The surface that the binder covers is a patch of helices and adjoining loops, where exposed methionine, leucine and phenylalanine side chains lie among small polar residues and acidic groups. It belongs to a carrier domain-containing protein from Flavobacteriaceae, and the binder is an antibody Fv. All structures and binding effects here, however reasonable they seem, are computed and have not been measured.

Target sequence: MQTETDTKTKVKNYIIESTFDDVEKIKDDTLIFEEGILDSMGLLFLIEFLQEEFNLTTSDEELVVENFQSINNIIAFIESKM

Starting design: VH: QVQLQESGPGLVKPSETLSLTCTVSGFKSRFYVIHWVRQAPGKGLEWLGVIAALELTGYNTPFTSRLTISVDTSKNQFSLKLSSVTAADTAVYYCARSKHEYVVHWGQGTLVTVSS VL: EIVLTQSPDFQSVTPKEKVTITCRASQSIGNKLHWYQQKPDQSPKLLIKHSSNLASGIPSRFSGSGSGTDFTLTINSLEAEDAATYYCQQYSFSSMTFGQGTKLEIK

Binder residues carry the label VH or VL, and numbering runs sequentially along each chain. Each mutant is made from the baseline, the best design so far, and compared with it. The first baseline is the starting design, which cannot be placed reliably on the target.

VH L56E, in CDR-H2, leaves predicted affinity about the same. The mutation trades a branched hydrocarbon for a negatively charged side chain, but neither version of the binder settles into a dependable pose, so contacts cannot explain the result. The baseline keeps its leucine.

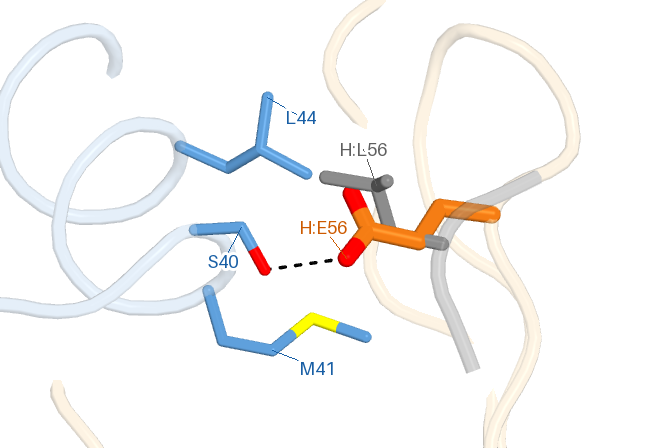
VH L56E is shown near target S40, M41 and L44, with the old side chain in gray, the new one in orange and target residues in blue. These views use one predicted model apiece and draw its polar contacts as dashes; the description keeps to bonds found in a majority of the models.

With VH L56D, predicted affinity is again essentially unchanged. Aspartate offers the same charge as glutamate on a shorter side chain, and the binder's placement remains uncertain. The mutation is not retained.

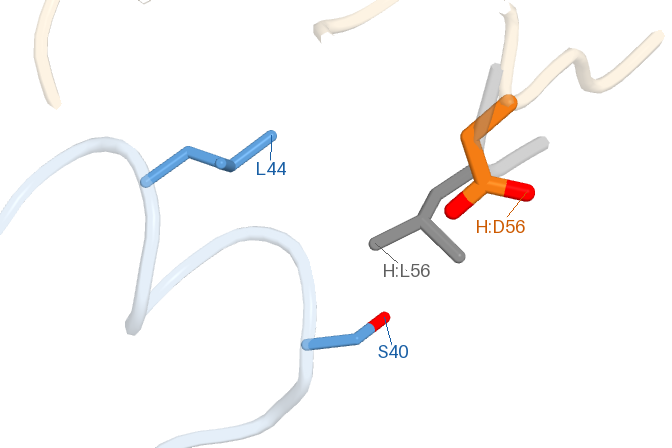
VH L56D is shown with target S40 and L44.

The combination VH R30L + VH A52D + VL K32Y decreases predicted affinity. It removes positive charges from CDR-H1 and CDR-L1 and adds a negative one to CDR-H2, a shift that may suit an acidic target poorly. There is no trustworthy pose to support that inference, and no single mutation can be blamed. All three are dropped.

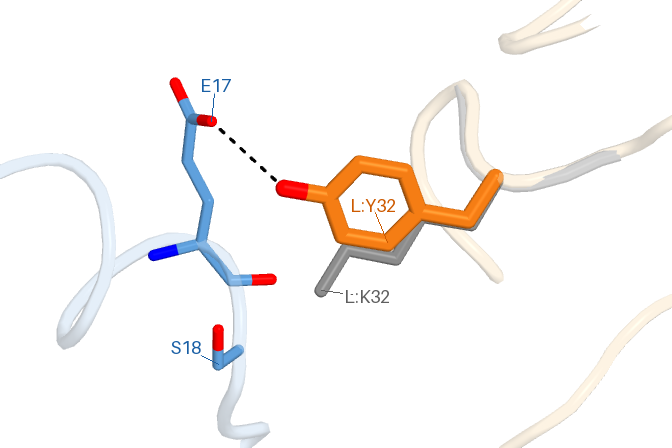
VL K32Y is shown near target E17 and S18, with the old binder superimposed on the new pose.

For VH L56G, predicted affinity is lower. The pose is still unresolved, but since both acidic replacements are tolerated here, the cost may come from losing the side chain altogether or from the freedom that glycine gives the backbone. The starting design remains the baseline.

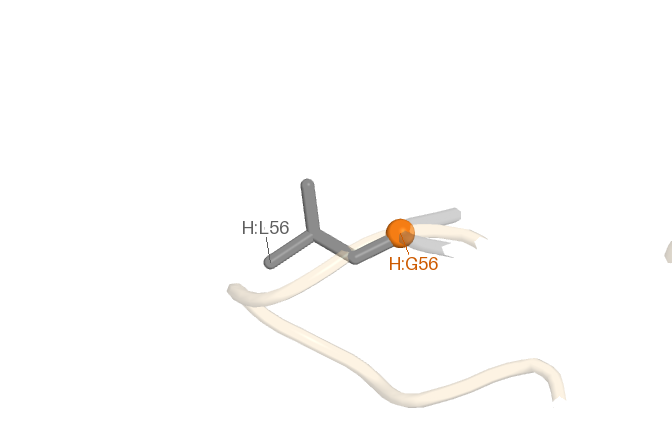
VH L56G is shown with the old binder superimposed on the new pose and no target residue close enough to draw.

VL I29V, in CDR-L1, makes little difference to predicted affinity. Valine preserves the branched, nonpolar character of isoleucine with one carbon fewer, and there are still no reliable contacts to interpret. The isoleucine stays.

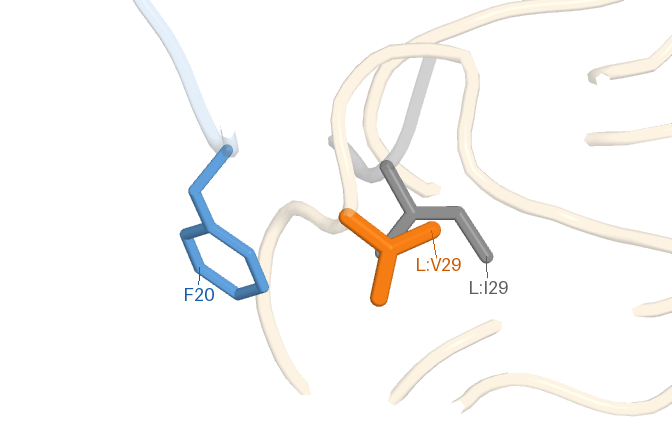
VL I29V is shown with target F20.

VH E101Y, in CDR-H3, increases predicted affinity greatly. The binder now adopts a credible pose, in which the tyrosine rests against target S18 and F45. The glutamate has no reliable contacts for comparison, but the chemistry suggests a reason for the gain. A carboxylate is costly to bury beside a phenylalanine on an acidic protein, whereas a neutral aromatic ring can cover that surface and still offer a hydroxyl to polar neighbors. This mutant becomes the baseline.

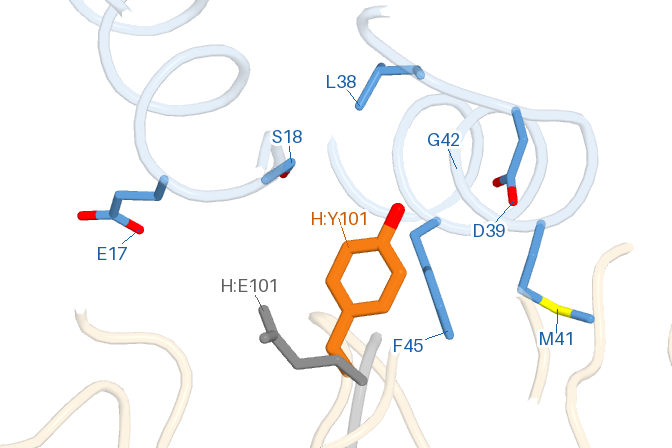
VH E101Y is shown among target E17, S18, L38, D39, M41, G42 and F45.

VH Y32K, in CDR-H1, lowers predicted affinity. The tyrosine only grazes target L44, and the lysine only grazes target E48. The larger changes are nearby: VH R30, F31 and V33 lose their packing against target S59, T58 and L44, respectively, although VH S98 gains contact with target F45. The ring may therefore help to position its loop, and the baseline keeps it.

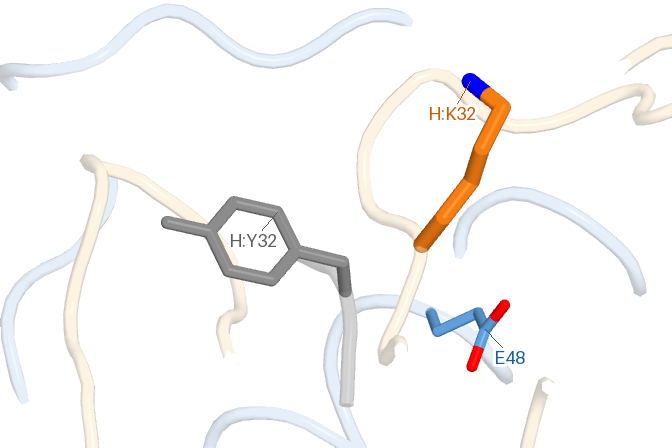
VH Y32K is shown with target E48.

With VH S98A + VH H100D + VL K32L, predicted affinity is higher. VH A98 sits against target F45, where the serine merely brushes F45 and E48. VH D100 preserves the histidine's contact with target Y14 and adds a hydrogen bond to it. VL L32 gives up the lysine's hydrogen bonds to the target backbone at E17 and T19, and its packing shifts from target E17, S18 and F20 to S18, T19 and F20. Elsewhere, VL F93 meets target F20, while VH R97 loses a salt bridge to target E52 and VH Y101 leaves target S18. A closer fit around the target's aromatic rings plausibly outweighs these losses, though the credit cannot be divided among the mutations. All three enter the baseline.

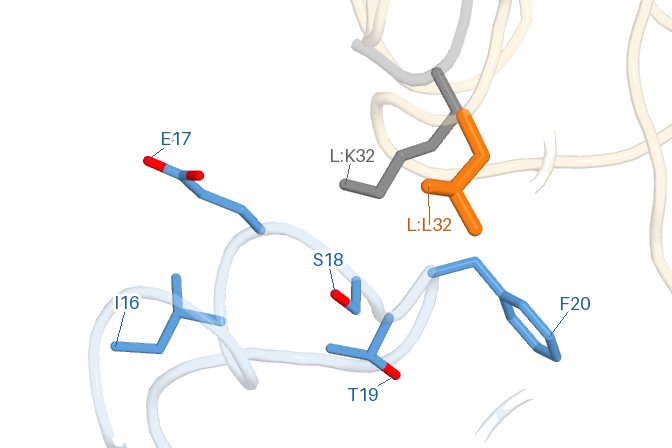
VL K32L is shown beside target I16, E17, S18, T19 and F20.

VH F31L, in CDR-H1, increases predicted affinity. The phenylalanine spreads across target L44, I47, Q51, T58 and L63, whereas the leucine lies against I47, E48 and L63. Breadth of contact does not explain the gain, but the smaller, more flexible side chain may fit more comfortably against the aliphatic I47 and L63. The leucine is carried forward.

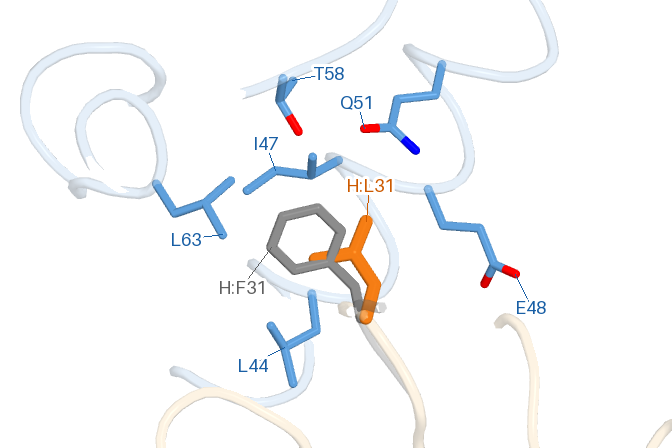
VH F31L is shown with target L44, I47, E48, Q51, T58 and L63.

For VH Y32K + VL F93R + VL S94Y, predicted affinity is much lower. In CDR-L3, the packing of VL F93 against target F20 gives way to an arginine that scarcely reaches target D39. VL Y94 lies against target D39 and M41, where the serine has no stable partner, and VL Y91 gains target F45. VH K32 loses the tyrosine's marginal touch on target L44, and VH L31 parts from target E48. The loss of either aromatic ring could be responsible, and this mutant cannot distinguish them. The baseline stands.

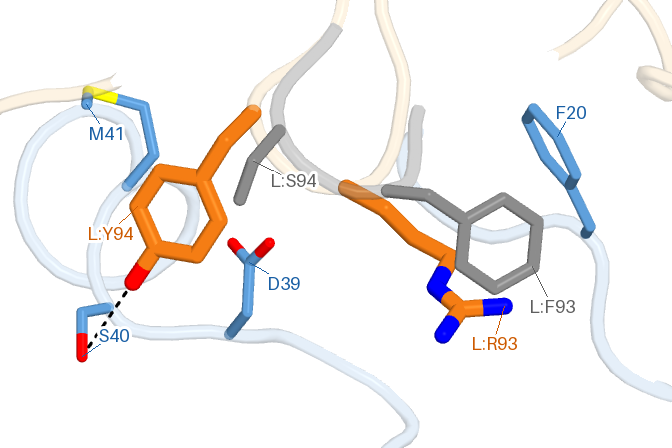
VL S94Y and VL F93R are shown near target F20, D39, S40 and M41.

VH Y32K alone, on the present baseline, decreases predicted affinity sharply. Again the lysine finds no lasting partner, VH L31 loses target E48, and VL Y91 gains target F45. This mutation is thus sufficient for a large loss without the two VL mutations, whose own effects remain unknown. The tyrosine is kept.

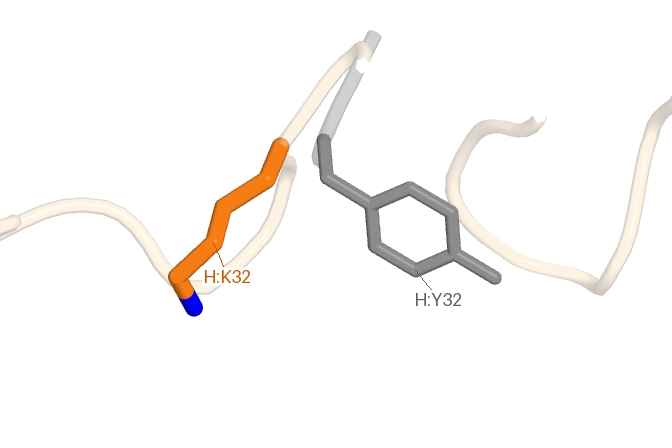
VH Y32K is shown with no target residue near enough to draw.

VH V33T gives a lower predicted affinity. Threonine has nearly the shape of valine and touches the same target residues, M41 and F45, but it brings a hydroxyl into a nonpolar setting, probably at a cost in desolvation. VH V50 also loses target M41, and VH Y101 loses a hydrogen bond to the backbone of target G42. New packing of VH Y101 on target S18 and VL Y91 on target F45 does not appear to compensate, and the valine remains.

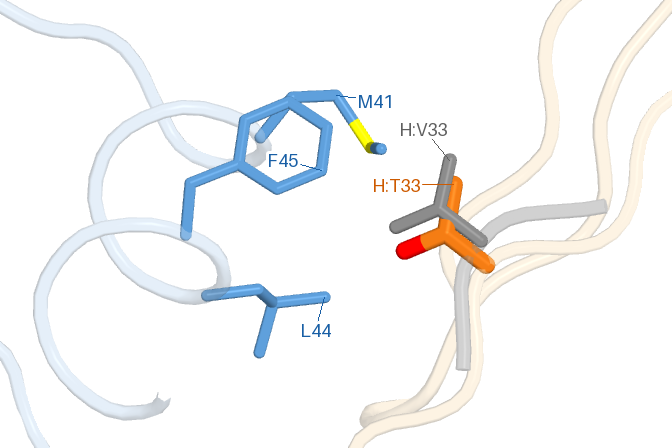
VH V33T is shown with target M41, L44 and F45.

After VL L32S, predicted affinity holds roughly steady. The serine keeps target F20 but lets go of S18 and T19. Other contacts may make up the difference: VL N53 forms a hydrogen bond to target E17, VH Y101 reaches target F20, and VL Y91 meets target F45. A large nonpolar side chain seems dispensable here, although the baseline retains leucine.

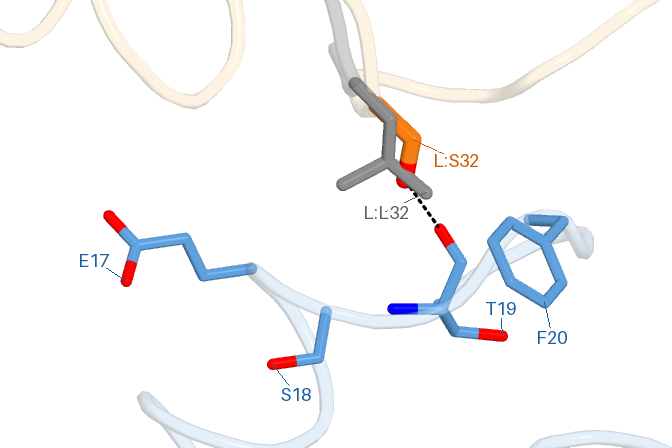
VL L32S is shown beside target E17, S18, T19 and F20.

VH A53I, in CDR-H2, decreases predicted affinity greatly. The isoleucine keeps the alanine's contact with target L44 and extends to L63, while VH Y101 and VL Y91 pick up target S18 and F45, respectively. However, VH L54 comes away from target L44, and VH L56 from target S40 and M41. The added bulk probably props the rest of the loop off the surface. The mutation is discarded.

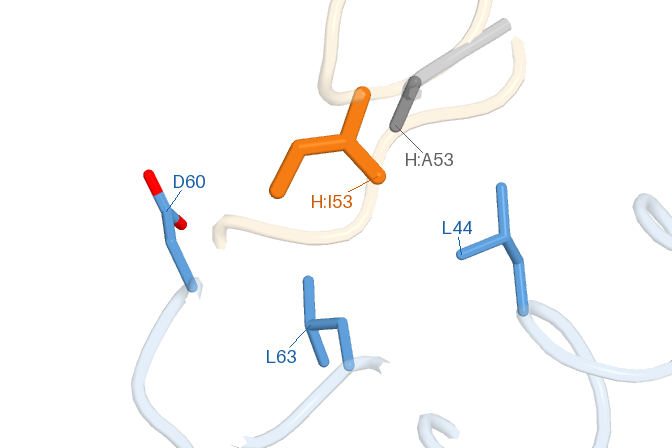
VH A53I is shown with target L44, D60 and L63.

With VH Y32G, predicted affinity is far lower. Only a faint contact with target L44 is lost directly, yet VH L31 releases target I47 and E48, and VH A53 releases target L44, even as VL Y91 gains target F45. Since glycine and lysine are both costly, the likely cause is the missing ring and the support it gives its neighbors. The baseline is unchanged.

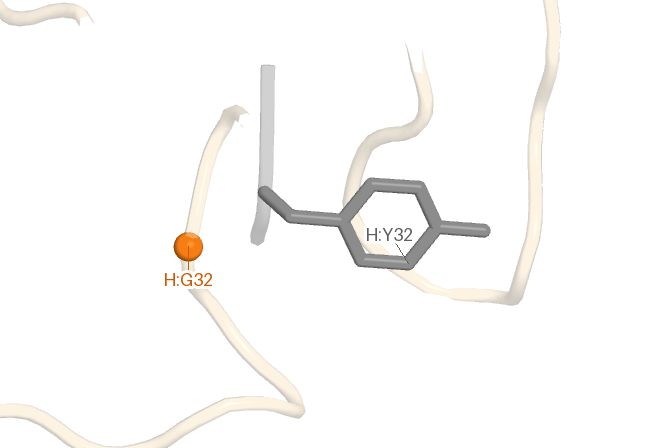
VH Y32G is shown with no target residue within drawing distance.

The best design overall is the start with VH F31L + VH S98A + VH H100D + VH E101Y + VL K32L. Its predicted affinity is far higher than that of the starting design, and its interface is modelled with moderate confidence.

Final design: VH: QVQLQESGPGLVKPSETLSLTCTVSGFKSRLYVIHWVRQAPGKGLEWLGVIAALELTGYNTPFTSRLTISVDTSKNQFSLKLSSVTAADTAVYYCARAKDYYVVHWGQGTLVTVSS VL: EIVLTQSPDFQSVTPKEKVTITCRASQSIGNLLHWYQQKPDQSPKLLIKHSSNLASGIPSRFSGSGSGTDFTLTINSLEAEDAATYYCQQYSFSSMTFGQGTKLEIK

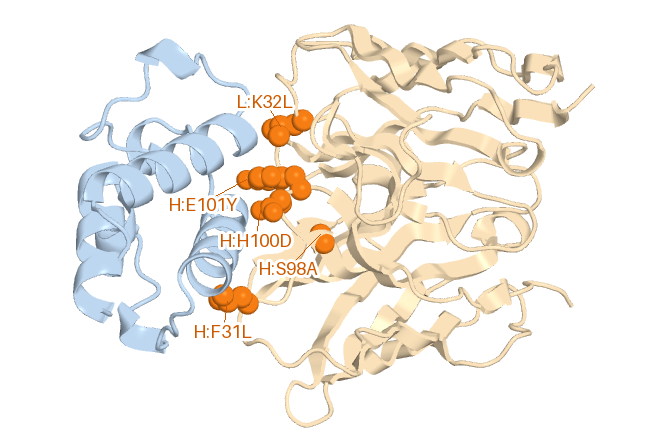
The final complex is shown with the target in pale blue, the binder in pale orange and the side chains that differ from the start as orange spheres.

The predictions favor a binder that covers target M41, L44 and F45 with closely fitted, uncharged side chains. The clearest preference is for tyrosine over glutamate at VH 101, where it lies on target F45 and forms hydrogen bonds to target D39 and the G42 backbone. Compact nonpolar residues at VH 33, 50, 52, 53 and 98 fill out this center, and leucines at VH 31, 54 and 56 extend the cover to target I47, L63 and S40. VL Y91 adds to the packing on target M41, while VL L32, S92 and F93 gather around target F20, with serine also acceptable at VL 32. Charge appears best placed at the rim, where VH R30, R97 and K99 pair with target D60, E48 and E52, and VH D100 forms a hydrogen bond to target Y14. The predictions disfavor a hydroxyl at VH 33, extra bulk at VH 53 and, on the evidence of the uncertain starting pose, glycine at VH 56. They also consistently favor keeping VH Y32, which hardly meets the target but seems to hold its neighbors against it.